# Editing a minibinder against a bacterial GIY-YIG domain

The target was a bacterial protein containing a GIY-YIG domain, a fold best known from nucleases.

Target sequence: MKQYCVYILTNKINTVLYIGVTGNLPKRMYEHKNKLVDGFTKKYNADKLVFFEQTEDVVSAIAREKQLKNWKRDWKIELINKNNPTWRDLSFELLDSGSSPE

Starting binder, 88 residues: EEEEEEDEDDEFRKRILKKLKLLKKALEKKVPNKTKDIKKAFKLFDELMKIPDDDPEEFNKILNKFMKAWKKIKDDDKVKEIAEKVMQ

Predicted structure:
């Protein structure tokens, strides 16, 4: 209930970036992957989760989302590369933790 | 004239922004001894939301000021309690 995520989605060939914010990242990724929400990510097939941050501080989360949306593409790429240099889909780690499903 | 960008999280963000306006009012009412700090933090937050998408240096300048101001009040126990109630 008190967790907010700022996240980045991309398409299969890593050419479009979507910055999002949600109160439930696992559920939101399910919705994106099943195309349950109309918009940019559905139109451009951007359902690969390449970055996310989690916080209990909603004010900071909104400010962070705006910051990332304001960034140049190269800065977003650097952020992704820091901890996910292969740009693998992190959503599978949310859904399959291996020990305790939420 | 207007190009509407279909942002899937726009409804969530708008709902949160409305709750943040309520949060500001609740904090000013229930924590009046911090009214100056509260007004400063939310003024800076509002400025952040208005900065054009293509000016990241100006955004970072204001963001640093916002983070300092918000940190002064966000850790107060009364502020946390009020924020939890408003954001439910």
């Amino acid at each position: 209930m008190k967790q907010y995520c700022v996240y980045i989605l991309t398409n299969k060939i890593n050419t479009v970036l979507y910055i999002g914010v949600t109160g439930n990242l696992p559920k939101r990724m399910y919705e994106h992957k099943n195309k349950l929400v109309d918009g940019f990510t559905k139109k451009y097939n951007a359902d690969k989760l390449v970055f996310f941050e989690q916080t209990e501080d909603v004010v900071s989360a909104i400010a962070r989302e705006k910051q990332l949306k304001n960034w140049k593409r190269d800065w977003k790429i650097e952020l992704i590369n820091k901890n996910n240099p292969t740009w693998r889909d992190l959503s599978f780690e949310l859904l399959d933790s291996g020990s305790s499903p939420e | 004239e207007e190009e509407e960008e279909e942002d899937e999280d726009d409804e969530f963000r708008k709902r949160i922004l409305k709750k943040l306006k309520l949060l500001k009012k609740a904090l000013e009412k229930k924590v009046p001894n911090k009214t100056k700090d509260i007004k400063k933090a939310f003024k800076l937050f509002d400025e952040l939301m208005k900065i054009p998408d293509d000016d990241p240096e100006e955004f970072n300048k204001i963001l640093n000021k916002f983070m300092k101001a918000w940190k002064k009040i966000k850790d107060d126990d009364k502020v946390k309690e009020i924020a939890e109630k408003v954001m439910q």

The site had two parts. The binder's acidic N-terminal loop lay across the target's strand residues Tyr7, Tyr18 and Val21, reaching Arg28 and the stretch from Val37 to Lys42. The binder's helices met the target helix running from Val58 to Asn70. All structures and outcomes here were computed, and none was measured.

## Candidate 1: E6H/L48R

E6H/L48R was predicted to make binding much weaker than in the starting design, which served as the current lead. Binder His6 kept the backbone hydrogen bond to target Phe40 but no longer rested against Gly39. Binder Leu48 had grazed target Ala63 and Lys66, whereas arginine grazed only Lys66. Placing a positive charge near that lysine may have been costly, but these small contact changes hardly explained the drop.

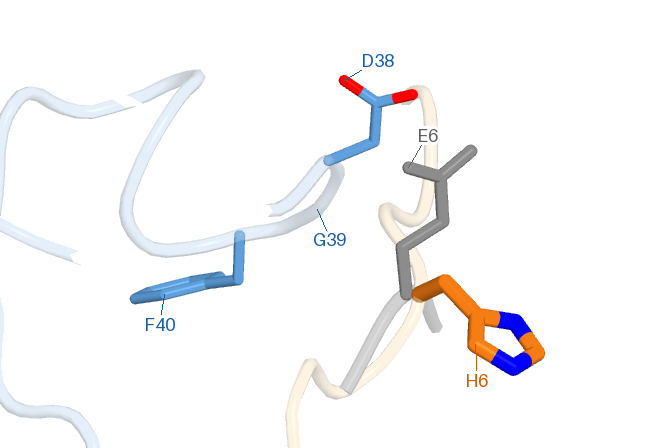
E6H near target Asp38, Gly39 and Phe40, with the old side chain gray, the new one orange and target residues blue. Only one of the repeated predictions is pictured each time, with dashes for its possible hydrogen bonds; the text counts only contacts that most of the models share.

## Candidate 2: D9N/F59Y

On this prediction, D9N/F59Y would weaken binding. Binder Asp9 had formed a salt bridge with target Arg28 and hydrogen bonds to Tyr7, Tyr18 and the Val21 backbone. Neutral asparagine only hydrogen-bonded to Tyr18 and Arg28, and nearby binder Glu6 lost its contacts, suggesting that the charge helped seat the loop. Binder Tyr59 also changed the interface, bonding to the backbone of target Ala63 but leaving Asn70.

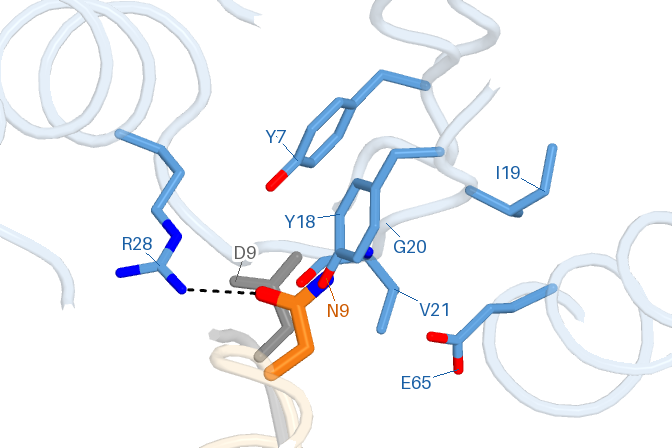
D9N among target Tyr7, Tyr18, Val21 and Arg28.

## Candidate 3: E6F/I16Y

E6F/I16Y came out strongly unfavorable in the model. Binder Phe6 preserved the glutamate's contacts with target Gly39 and Phe40. In the binder's first helix, Tyr16 kept target Val58 but exchanged Ile62 for Tyr4, while binder Arg13 stopped lying against target Glu65. The ring may have fitted poorly where isoleucine had sat, although losing an acid at binder position 6 could also have mattered.

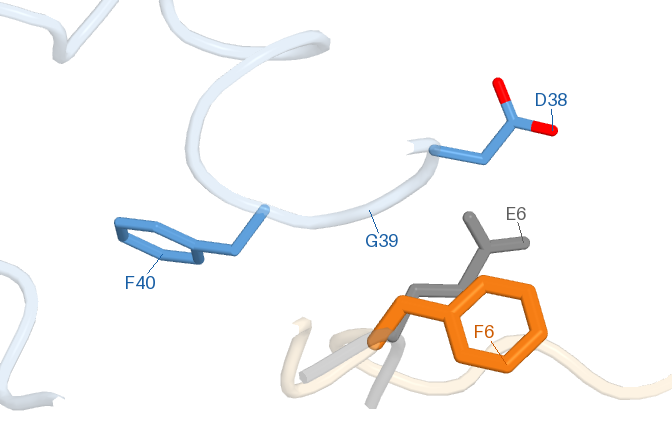
E6F beside target Asp38, Gly39 and Phe40.

## Candidate 4: R13V/L17Y/F45I/F66L

For R13V/L17Y/F45I/F66L, predicted affinity was far lower than the current lead's, and no reliable pose emerged. In the lead, binder Arg13 paired with target Glu65, and binder Leu17 brushed target Ile62. Binder Phe45 and Phe66 both covered target Val59, with Phe45 also reaching Ile62. Removing a salt bridge while shrinking both rings plausibly undermined the fit against the target helix.

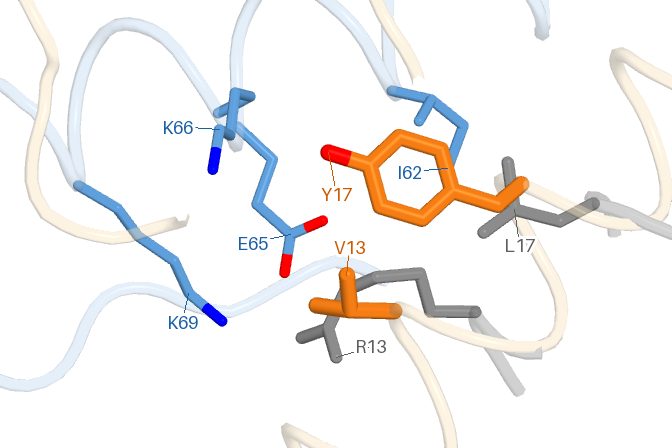
R13V and L17Y laid onto the current lead's pose, near target Ile62, Glu65, Lys66 and Lys69.

## Candidate 5: E8T/F12Q/F45L/W70R

E8T/F12Q/F45L/W70R was expected to make binding much weaker, and the model could not place this binder with confidence. Binder Glu8 had hydrogen-bonded to the backbone of target Phe40, Thr41 and Lys42, an arrangement well suited to a carboxylate and probably beyond threonine's reach. The other edits removed binder aromatics: Phe12 from target Tyr4 and Val21 through Gly23, Phe45 from target Val59 and Ile62, and Trp70 from target Asp57 and Val59. Their separate costs could not be resolved.

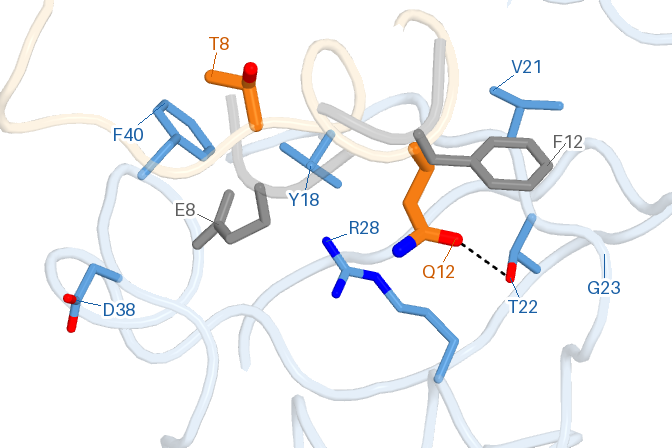
E8T and F12Q with target Tyr18, Val21, Thr22, Gly23, Arg28, Asp38 and Phe40.

## Candidate 6: D7S/R13Y/D54Y/W70R

By this prediction, D7S/R13Y/D54Y/W70R would bind much more weakly. Binder Ser7 lost the aspartate's links to target Tyr18 and Lys69. Binder Tyr13 touched target Val21 and Ile62 but reduced the Glu65 salt bridge to a hydrogen bond. Binder Arg70 paired with target Asp57, and binder Tyr54 made a backbone hydrogen bond to target Asn70. These gains apparently could not offset a loosened binder loop, where Glu6 disengaged and Asp9 lost target Tyr7.

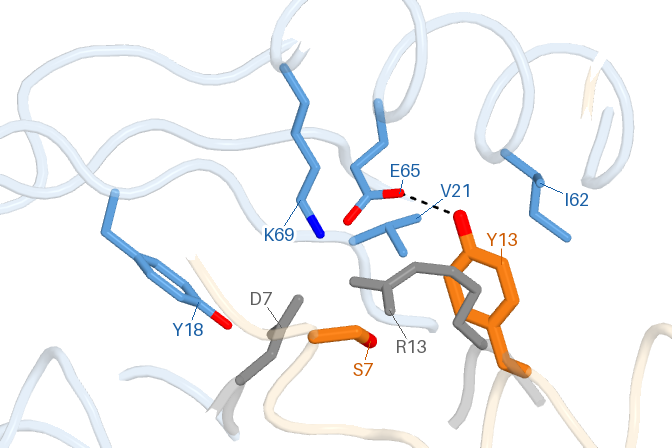
R13Y and D7S near target Tyr18, Val21, Ile62, Glu65 and Lys69.

## Candidate 7: D9L/L48K/D53V/M87E

The computed effect of D9L/L48K/D53V/M87E was highly unfavorable, with no dependable pose. Leucine could not supply binder Asp9's side-chain hydrogen bonds or its pairing with target Arg28. The binder also gave up the Asp53 salt bridge to target Lys66, gained a lysine near that same residue, and put an acid where Met87 had touched target Val58. Any of these mismatches could have contributed.

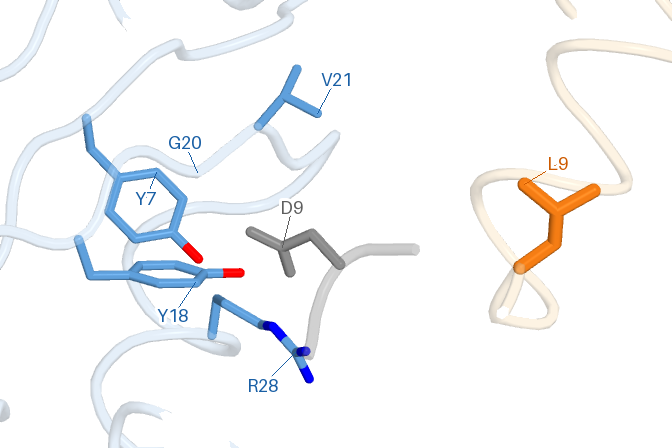
D9L laid onto the current lead's pose, among target Tyr7, Tyr18, Gly20, Val21 and Arg28.

## Candidate 8: F45W/K74M

F45W/K74M had lower predicted affinity than the current lead. Binder Trp45 retained target Val59 and Ile62 and added Ala63, but binder Met49 lost target Ile62 and binder Met87 lost target Val58. The larger ring may have disturbed the surrounding fit. Meanwhile, binder Met74 gave up the lysine's salt bridge to target Asp57.

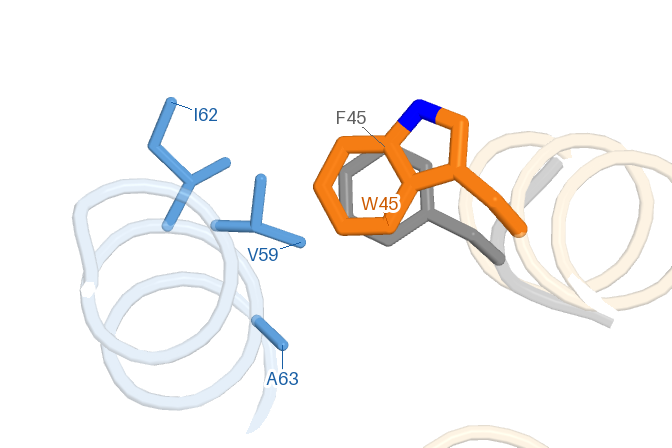
F45W against target Val59, Ile62 and Ala63.

## Candidate 9: F12M/R13Y

There was reason to expect much weaker binding from F12M/R13Y. Binder Met12 kept target Val21 and Thr22 but lost Tyr4 and Gly23, suggesting that a flat ring covered this surface better. Binder Tyr13 lay against target Val21 and Ile62 without engaging Glu65. The binder's loop suffered too, as Glu6 detached and Asp7 lost its hydrogen bond to target Tyr18.

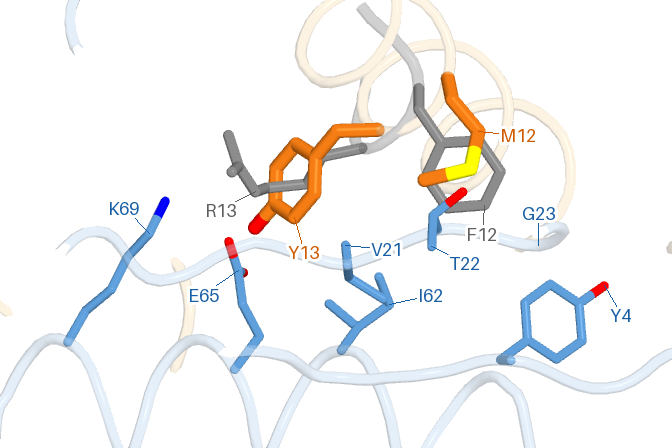
F12M and R13Y near target Tyr4, Val21, Thr22, Gly23, Ile62 and Glu65.

## Candidate 10: E6I/E8A/D9M/N60R

As modelled, E6I/E8A/D9M/N60R would greatly weaken binding. Binder Ile6 and Ala8 made no lasting contact, and Met9 merely skimmed target Tyr18. Binder Arg60 lost the asparagine's faint touch on target Gln67. The likeliest explanation was that nonpolar side chains could not sustain the loop's hydrogen bonds or complement target Arg28.

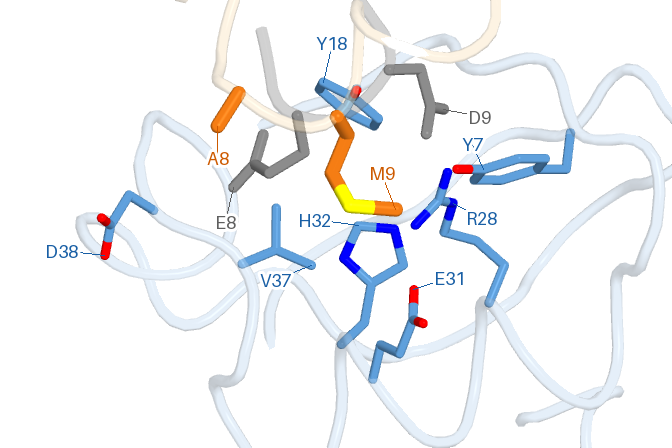
E8A and D9M near target Tyr7, Tyr18, Arg28, His32, Val37 and Asp38.

## Candidate 11: D7Q/M49Y/D55H/E84K

D7Q/M49Y/D55H/E84K was unfavorable in the prediction. Binder Gln7 left target Tyr18 and Lys69, and the loop appeared to shift, with binder Glu5 taking over the salt bridge and binder Glu6 bonding to target Tyr18 instead of Phe40. Binder Tyr49 kept target Ile62 and Lys66 and added a hydrogen bond to the Ile62 backbone. Binder His55 gained a backbone hydrogen bond to target Asn70, while binder position 84 stayed out of contact. The rearranged loop may have outweighed those gains.

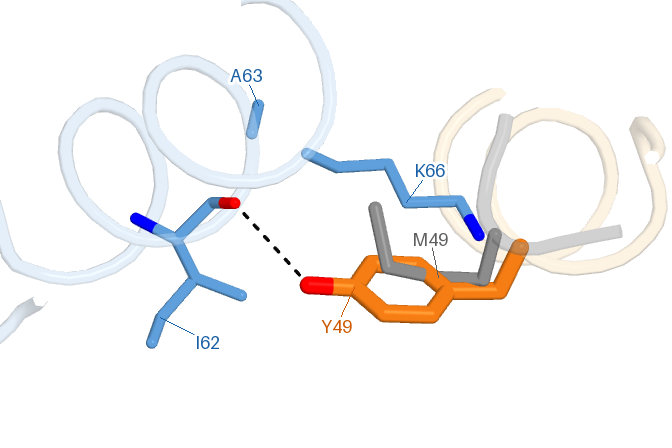
M49Y beside target Ile62, Ala63 and Lys66.

## Candidate 12: E8H/R13K/D55H/Q88W

Relative to the current lead, E8H/R13K/D55H/Q88W had lower computed affinity. Binder His8 touched target Arg28 and Val37 but lost all the glutamate's hydrogen bonds, the most plausible cause. Binder Lys13 preserved the salt bridge to target Glu65, and binder His55 again bonded through the backbone to target Asn70. Binder Trp88 lost a marginal contact with target Lys2.

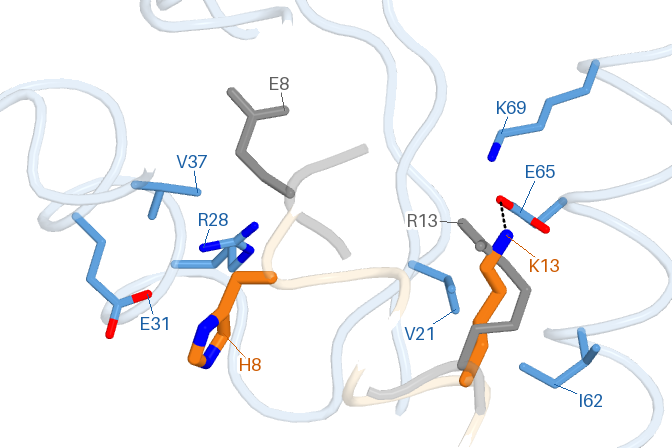
E8H and R13K near target Val21, Arg28, Val37, Ile62 and Glu65.

## Candidate 13: E3L/P56S

E3L/P56S was expected to make binding stronger, and it became the current lead. Binder Pro56 had rested against target Trp75, whereas serine hydrogen-bonded to Asn70, suggesting that a small polar group suited this end of the target helix. Binder Phe66 gained target Ala63, although the salt bridge between binder Lys74 and target Asp57 disappeared. Binder position 3 had no stable contact before or after, but an indirect contribution remained possible.

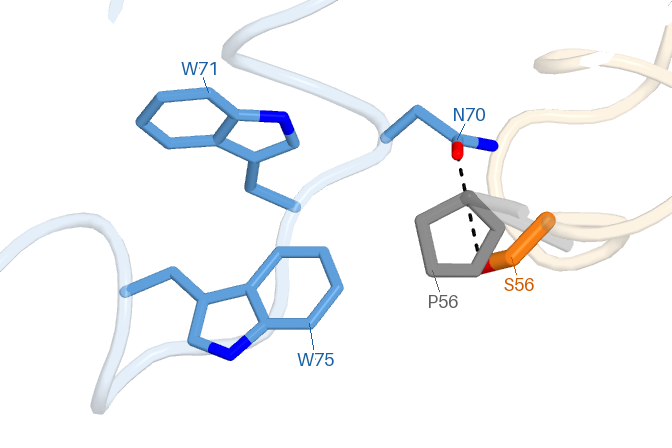
P56S near target Asn70, Trp71 and Trp75.

## Candidate 14: L48K/P52K/L63R/M87L

On this prediction, adding L48K/P52K/L63R/M87L to the new lead would weaken binding sharply, and its pose was uncertain. In the lead, binder Leu48 and Pro52 lightly touched target Lys66 and Asn70 respectively, binder Leu63 met target Gln67, and binder Met87 met target Val58. Adding positive charges opposite a helix already bearing Lys66 and Lys69 may have caused repulsion.

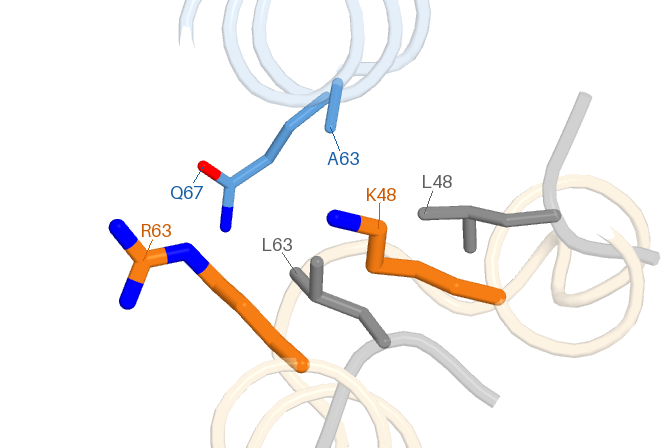
L48K and L63R near target Ala63 and Gln67.

## Candidate 15: E4D/D10S/L20I/F59T

The model found E4D/D10S/L20I/F59T favorable, and these edits were carried forward alongside E3L/P56S. Binder Ile20 kept target Val59 and added Ile62. Binder Thr59 relinquished target Lys66 but kept Gln67 and Asn70, now hydrogen-bonding to the latter. Binder Leu48 settled against target Lys66, and binder Ser56 reached target Trp71, while binder Asp53 lost its salt bridge to target Lys66. Binder positions 4 and 10 remained out of contact. Replacing the ring with a small hydroxyl-bearing residue may have allowed a closer fit, though no edit was tested alone.

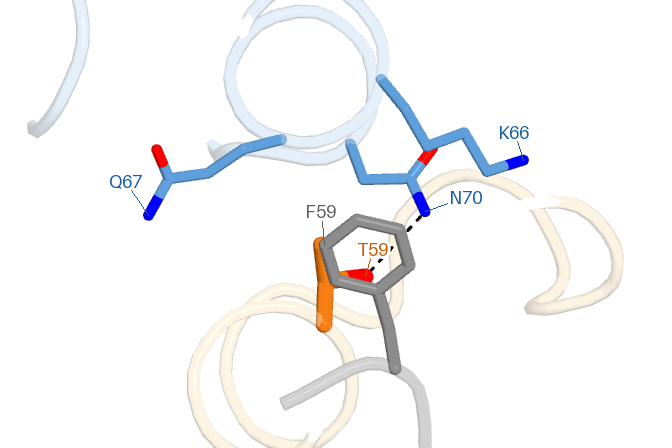
F59T beside target Lys66, Gln67 and Asn70.

## Candidate 16: E6K/F45S/L48K/K74R

Predicted affinity for E6K/F45S/L48K/K74R fell far below the current lead's, and no trustworthy pose was found. Binder Phe45 and Leu48 had together covered target Val59, Ile62, Ala63 and Lys66, so serine and lysine probably stripped away much of that nonpolar cover. E6K also reversed a charge where the binder's backbone bonded to target Phe40, while K74R altered a residue only marginally touching target Asp57.

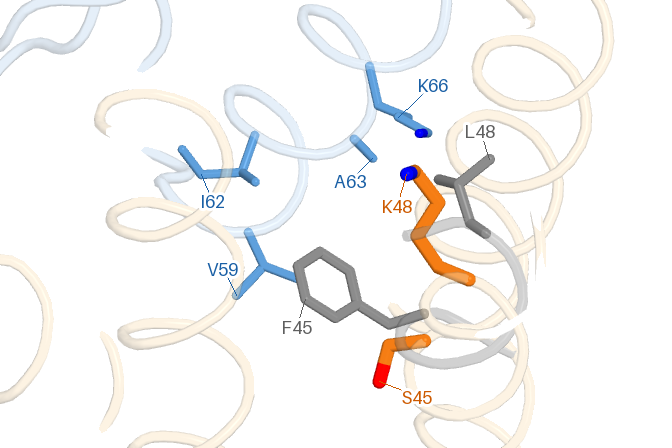
F45S and L48K laid onto the current lead's pose, near target Val59, Ile62, Ala63 and Lys66.

## What the target wanted

The best design was candidate 15, carrying E3L/E4D/D10S/L20I/P56S/F59T. It was predicted to bind more strongly than the starting design, with a confidently modelled interface.

Final sequence: EELDEEDEDSEFRKRILKKIKLLKKALEKKVPNKTKDIKKAFKLFDELMKIPDDDSEETNKILNKFMKAWKKIKDDDKVKEIAEKVMQ

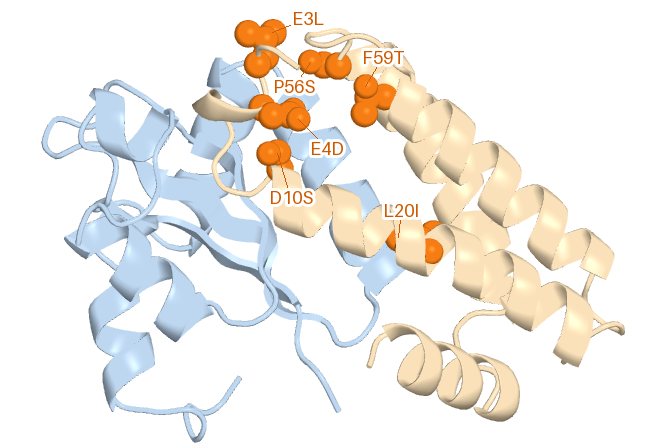
The final complex, with the target pale blue, the binder pale orange and side chains differing from the start as orange spheres.

The predictions favored an acidic binder loop: Asp7 for target Tyr18 and Lys69, Glu8 for the target backbone from Phe40 to Lys42, and Asp9 for target Tyr7, Tyr18 and Arg28. Just beyond it, they favored binder Phe12 over the target strands and binder Arg13 opposite target Glu65.

Against target Val58, Val59, Ile62 and Ala63, they favored well-fitted nonpolar side chains, namely binder Ile16, Ile20, Phe45, Leu48, Met49, Phe66 and Met87, with binder Trp70 bridging target Val59 and Asp57. Around target Asn70, they favored small hydroxyl-bearing residues, binder Ser56 and Thr59.

The changes to avoid appeared to be replacing the binder's acids at positions 6 to 9, substituting its Phe12, Arg13 or Phe45, and putting a positive charge at its position 48. Every candidate containing one of these was predicted to bind more weakly, but because edits always came in groups, each single-position preference remained an inference.